Fitting a helical minibinder to the small subunit of exodeoxyribonuclease 7

A phenylalanine sits midway along the small subunit of bacterial exodeoxyribonuclease 7, a flat aromatic ring among helices rich in leucine and glutamate. That protein was the target for a 76-residue minibinder built from two helices.

Target sequence: MGETEAPARRFEEALAELEGIVQRLEKGELALEESLAAFERGIALVRQLSQRLAEVEQRVELLLKSDAGKLLLRPLPEGAG

Starting binder: MSRREREELEEAREERREIREKMLEVIRALIRALEERKEILEEQARSGNGEGNEEDVELFKEAIRLLRRAQRALEQ

Modelled complex:
Amino acid sequence: MGETEAPARRFEEALAELEGIVQRLEKGELALEESLAAFERGIALVRQLSQRLAEVEQRVELLLKSDAGKLLLRPLPEGAG
Amino acid sequence: MSRREREELEEAREERREIREKMLEVIRALIRALEERKEILEEQARSGNGEGNEEDVELFKEAIRLLRRAQRALEQ
């Protein structure tokens, strides 16, 4: 709840901020320096989203691999748990 | 596959879709903003008001090209 919810809320707030900055840039309301900062923030946000996407894709792969492993071969337990 | 595992897989697939859609929204907004800024710099260069704008325009073109590749990959 805490960590997953906190990153999700930060993400939505960052996305909304980015969309607002981009709208102002499209209207020509931002100076060049602010435009460059907005682009840097947007790229950082895309990198964050790409990291989150990779984590989710890995989870999907692990769930599918676990099911396929049950069909073909049972992996050894990782350790005394 | 258990019912619980099936539900977890469905949740992960839905989260993957949501993240992908949000990335596309951000990427499309960035491309649009970069194209508009690039056009402003090109107009300044044409009227002779922009010294050294060609390097800036080229950087914008490279950024747009990279973002369009990412967009295409996500739209698959």

All structures and binding effects described here were computed, and would need experiments to confirm them. Each step made one or two substitutions in the parent sequence, meaning the best design up to that point.

The first step combined Met1→Tyr at the binder's tip with Lys22→Tyr in helix 1. The starting binder could not be placed reliably on the target, so neither old residue had known partners. The pair weakened predicted affinity. Placement remained uncertain, leaving no contacts to explain why.

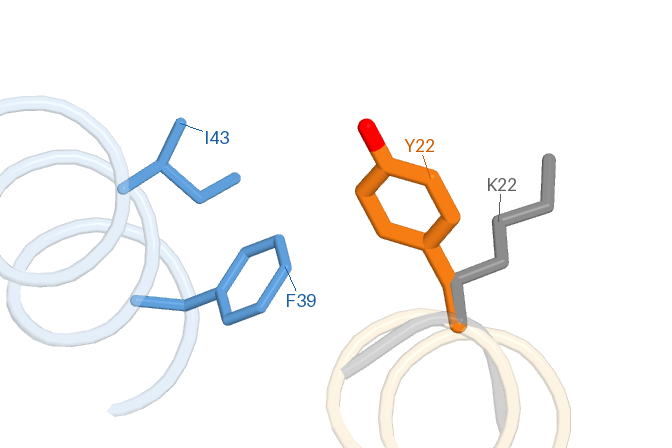
Lys22→Tyr near target Phe39 and Ile43, with the old binder laid onto the new pose, the old side chain gray, the new one orange and target residues blue. These views use one predicted model apiece and draw its polar contacts as dashes; a bond that most other predictions lack is treated as absent in the text.

Step two, Phe60→Tyr, added a hydroxyl to a ring in helix 2. Relative to the parent sequence, this variant was predicted to bind worse, and it too lacked a dependable pose.

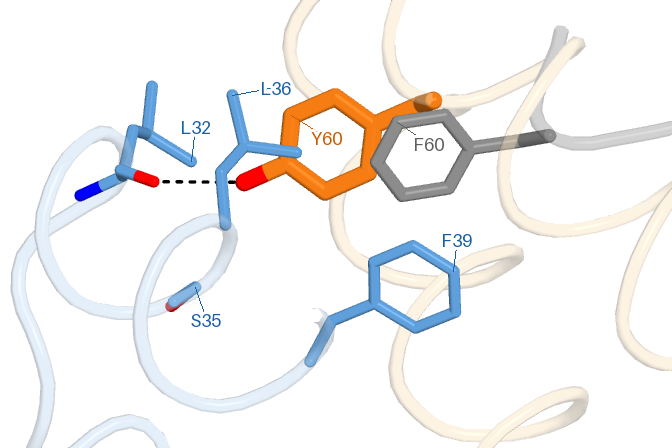
Phe60→Tyr with target Leu32, Ser35, Leu36 and Phe39.

Step three shortened two acidic side chains in helix 1 through Glu5→Ser and Glu15→Asp. With these in place, computed binding fell. The model was too uncertain to suggest a cause.

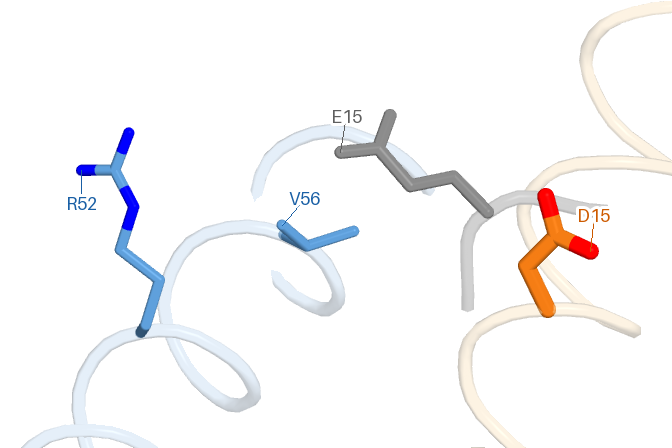
Glu15→Asp with target Arg52 and Val56.

Step four, Arg13→Ser, removed a positive charge from helix 1. With serine introduced, predicted affinity dropped, again without a trustworthy interface to inspect.

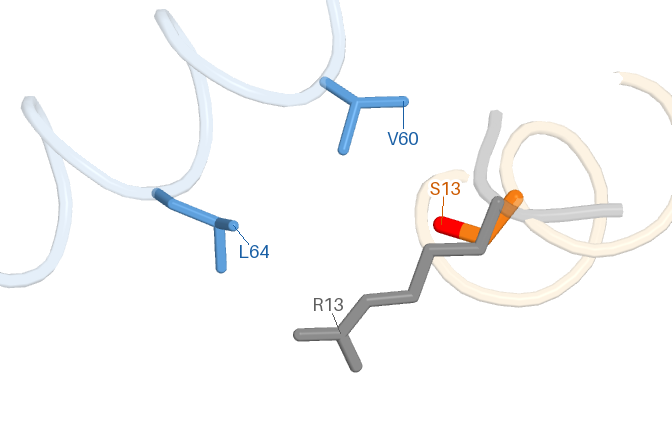
Arg13→Ser with target Val60 and Leu64.

Step five, Ile19→Trp, put a large aromatic group on helix 1. This binder was expected to grip the target less well. It found no settled position, and the starting design remained the parent sequence.

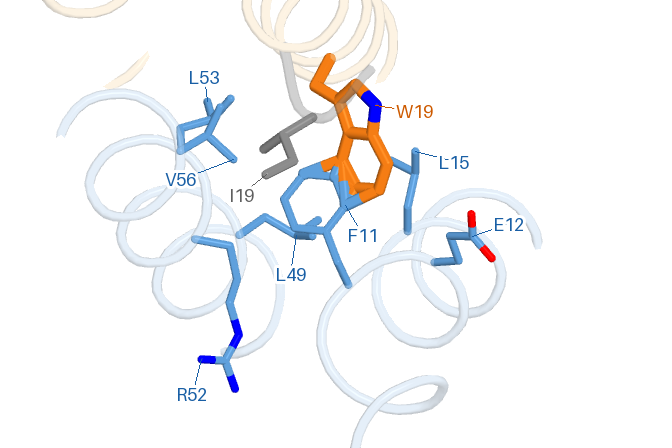
Ile19→Trp amid target Phe11, Leu15, Leu49, Leu53 and their neighbors.

Step six paired Met23→Ile and Leu34→Ala, both at helix 1 positions with no assignable contacts. The pair greatly improved predicted affinity and was carried forward. The binder now had a defined pose, with Ile23 against target Leu49 and Ala34 against target Phe39. The small alanine may have made room for the ring while isoleucine supplied a firmer hydrophobic surface than methionine, but their contributions could not be separated.

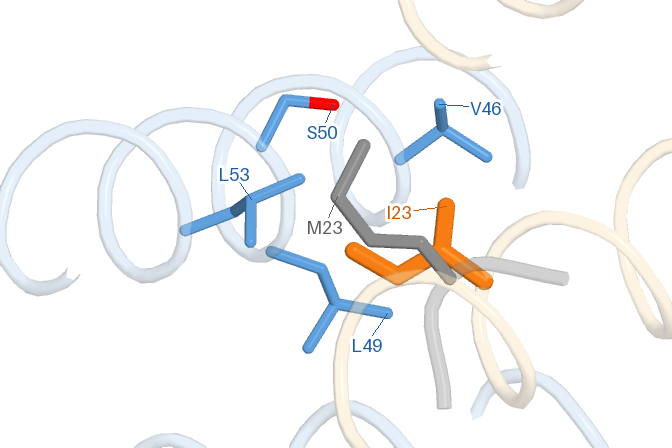
Met23→Ile with target Val46, Leu49, Ser50 and Leu53.

Step seven tried Glu51→Phe and Phe60→Tyr. Glu51, in the connecting loop, grazed target Leu32, while Phe60 rested on target Leu32, Leu36 and Phe39. The variant was predicted to bind far worse than the parent sequence. Phe51 found no lasting partner, and Tyr60 kept the same neighbors, perhaps at the cost of bringing a hydroxyl into a greasy patch. Farther away, binder Met1, Leu9 and Arg16 lost contacts with target Asp67, Val60 and Leu53, respectively.

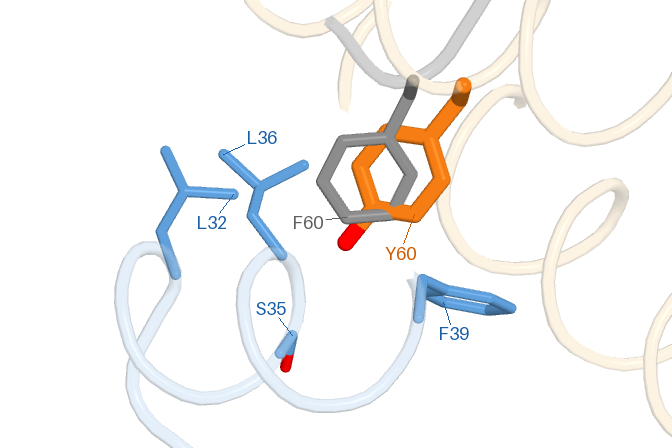
Phe60→Tyr beside target Leu32, Ser35, Leu36 and Phe39.

Step eight made Glu15→Phe and Leu66→Phe. Glu15 formed a salt bridge with target Arg52 and touched Val56, while Leu66 in helix 2 only brushed target Ile43. With both rings in place, computed binding fell steeply. Phe66 reached target Ile43 and Arg47, but Phe15 made no stable contact, and the binder's N-terminal end lost links to target Leu63, Asp67 and Lys70. Those losses plausibly outweighed the added packing.

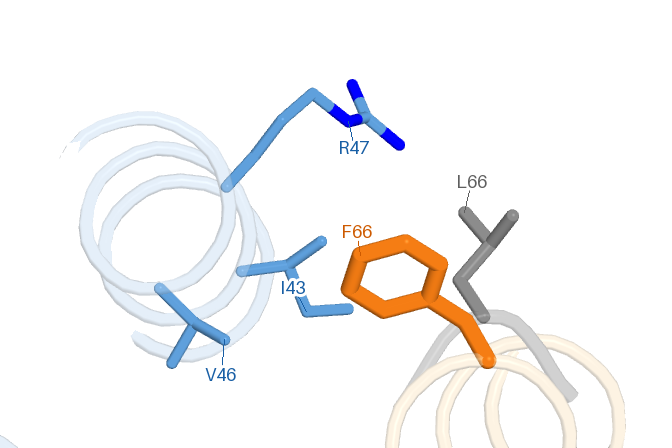
Leu66→Phe with target Ile43, Val46 and Arg47.

Step nine was Ala33→Leu in helix 1, where the alanine scarcely reached target Leu25 and Phe39. With leucine introduced, predicted affinity rose, and this became the parent sequence. Leu33 nestled against target Leu25, Glu26 and Phe39, apparently filling space that a methyl group had left open. Binder Glu15 also gained a salt bridge to target Arg59, while binder Arg37 lost a hydrogen bond to the backbone of target Leu30.

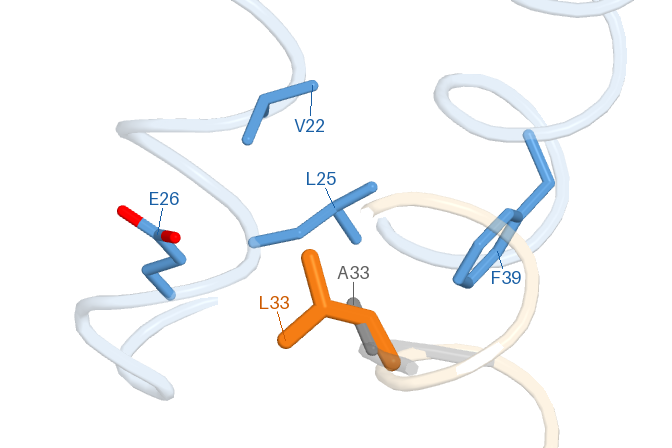
Ala33→Leu with target Val22, Leu25, Glu26 and Phe39.

Step ten combined Leu9→Glu and Lys22→Arg in helix 1. Leu9 lay against target Leu63 and Leu64, and Lys22 against target Leu15. The modelled grip became much worse. Arg22 kept its contact and added a salt bridge to target Glu19, but Glu9 had no steady partner. Contacts shifted elsewhere too, with gains at binder Arg16 and Leu74 and losses at Met1 and Glu15. A charge facing two leucines was the likelier culprit, although it was not tested alone.

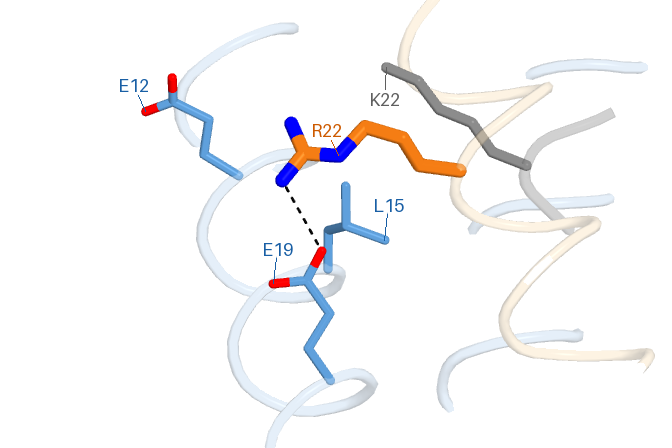
Lys22→Arg with target Glu12, Leu15 and Glu19.

Step eleven tested Phe60→Tyr by itself, at the ring that met target Leu32, Leu36 and Phe39. It sharply weakened predicted affinity. Tyrosine touched the same residues, so the contacts alone did not explain the drop. The hydroxyl may have been shielded from water without a good hydrogen-bond partner in return.

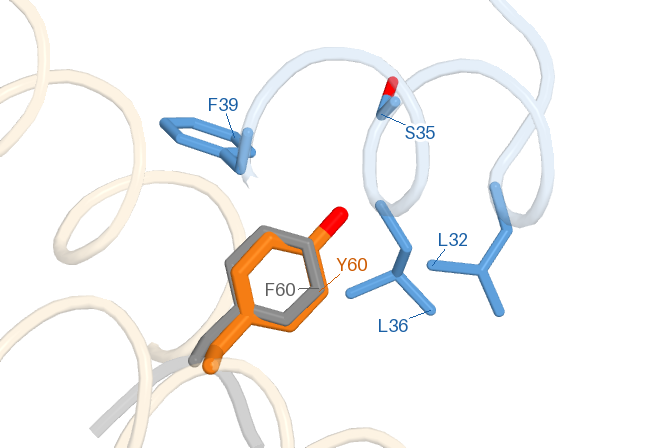
Phe60→Tyr among target Leu32, Ser35, Leu36 and Phe39.

Step twelve introduced Leu33→Phe and Leu67→Trp. Leu33 contacted target Leu25, Glu26 and Phe39, and Leu67 in helix 2 leaned on target Ile43. Compared with the parent sequence, the variant was expected to bind far worse. It could no longer be placed with confidence. One or both rings may have been too bulky for spaces that suited leucine.

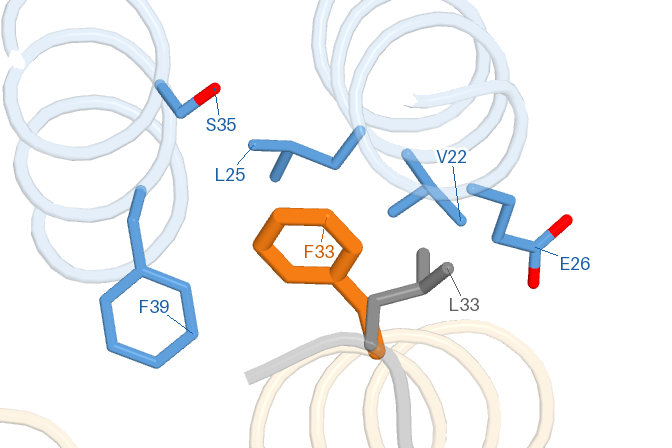
Leu33→Phe with target Val22, Leu25, Glu26, Ser35 and Phe39.

Step thirteen, Lys22→Val, replaced the lysine lying against target Leu15. With valine in place, computed binding fell a long way, even though that contact survived. Valine is less comfortable in a helix, and it also removed a positive charge near target Glu12 and Glu19. Either could have mattered, but the contacts did not settle the question.

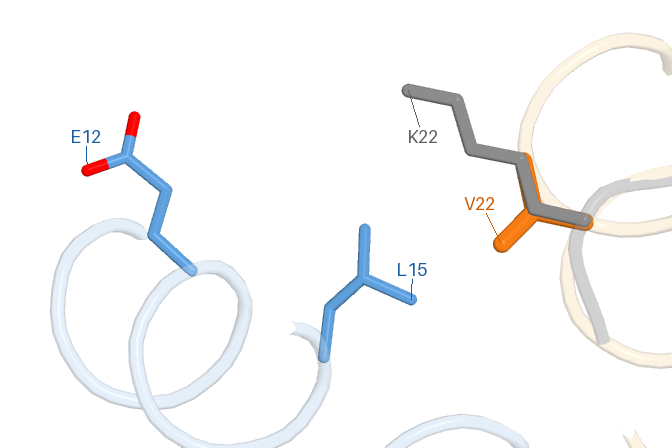
Lys22→Val with target Glu12 and Leu15.

Step fourteen paired Leu9→Glu with Ala12→Arg in helix 1. Leu9 engaged target Leu63 and Leu64, while Ala12 lightly touched target Val56, Arg59, Val60 and Leu63. With both charges introduced, predicted affinity plunged, and the pose became unreliable. Glu9 had now featured in two large losses, though the long arginine may also have crowded this mostly nonpolar stretch.

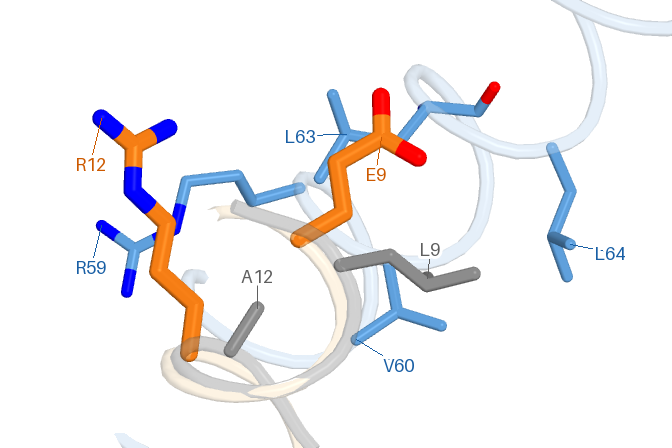
Leu9→Glu and Ala12→Arg near target Arg59, Val60, Leu63 and Leu64, with the variant laid onto the earlier design's pose.

Step fifteen, Leu9→Phe, offered target Leu63 and Leu64 a ring in place of their leucine partner. This binder was predicted to grip far less well. Phe9 met target Val60 and Leu64 but left Leu63, and binder Glu15 lost its contact with target Val56 and its salt bridge to Arg59. The position seemed to need leucine's shape as well as its hydrophobicity.

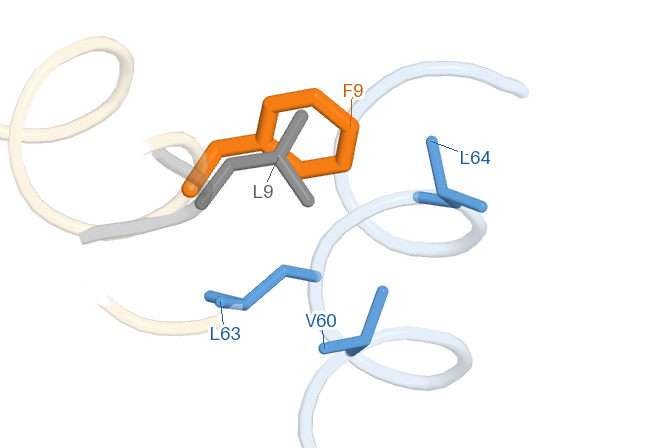
Leu9→Phe with target Val60, Leu63 and Leu64.

Step sixteen was Arg37→Phe in helix 1, where arginine skimmed target Leu30, Ala31, Leu32 and Ser35, around the turn between the target's helices. The substitution greatly weakened computed affinity. The ring settled against target Leu25, Ser35 and Phe39, but binder Arg20 lost target Leu53 and binder Leu66 lost target Ile43. Tighter local packing may have levered other parts of the interface apart.

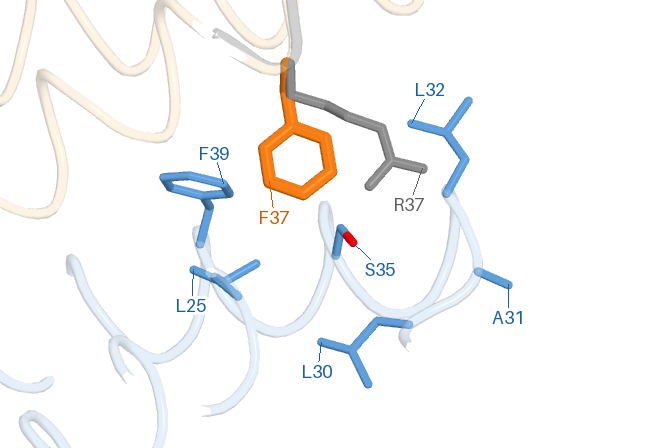
Arg37→Phe with target Leu25, Leu30, Ala31, Leu32, Ser35 and Phe39.

Step seventeen combined Arg16→Leu in helix 1 with Ala63→Ile in helix 2. Arg16 lay along target Leu53 and Glu57, and Ala63 hardly reached target Ile43. The variant was predicted to bind better than the parent sequence and was kept. Leu16 retained the old partners and added target Phe11 and Val56, while Ile63 fitted against target Phe39 and Ile43. Binder Arg13 gained a salt bridge to target Glu61 and contact with Leu64, and binder Leu74 reached target Ser50, although binder Glu15 let go of target Val56 and Arg59. Both substitutions plausibly improved hydrophobic packing, but neither was tested separately.

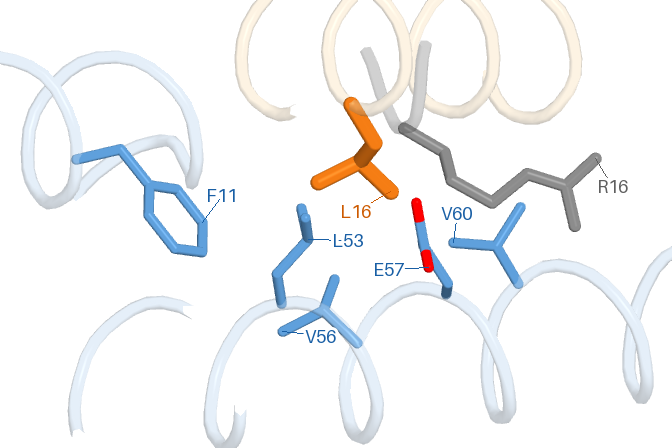
Arg16→Leu with target Phe11, Leu53, Val56, Glu57 and Val60.

That design was the best overall, with a confidently modelled interface and far better predicted binding than the start. It carried Arg16→Leu, Met23→Ile, Ala33→Leu, Leu34→Ala and Ala63→Ile.

Final binder: MSRREREELEEAREELREIREKILEVIRALIRLAEERKEILEEQARSGNGEGNEEDVELFKEIIRLLRRAQRALEQ

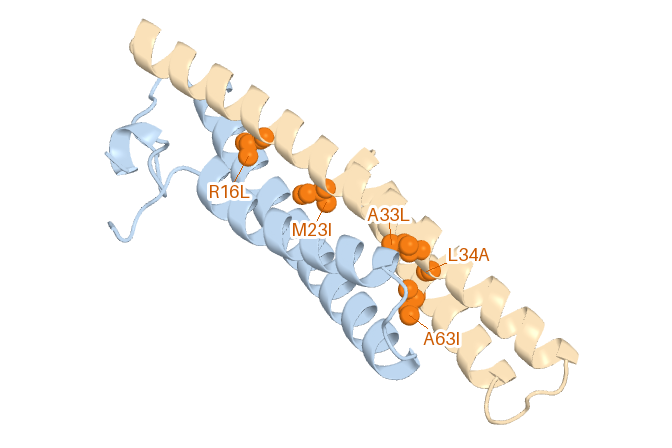
The final complex, with the target pale blue, the binder pale orange and side chains that differ from the start as orange spheres.

For this target, the predictions favored a long, mostly aliphatic binding face with closely matched side-chain sizes. Target Phe39 was the hub, surrounded by binder Leu30, Leu33, Ala34, Phe60 and Ile63. Single substitutions supported leucine over alanine at binder position 33 and phenylalanine over tyrosine at 60. The small residue at 34 and the aliphatic ones at 16, 23 and 63 were supported only in pairs. Along the rest of the face, binder Leu16, Ile19 and Ile23 covered the patch around target Phe11, Leu49 and Leu53, and a leucine at binder position 9 suited target Val60, Leu63 and Leu64.

At the edges, the favored design kept long, positively charged side chains. Binder Arg13 and Arg20 paired with target Glu61 and Glu57, binder Arg37 hydrogen-bonded to target Ser35, and binder Lys22 lay against target Leu15. The predictions argued against valine at binder position 22 and, less directly, against a negative charge at 9. They also discouraged aromatic bulk: every variant that introduced a new ring was predicted to bind worse, even when the ring itself gained contacts.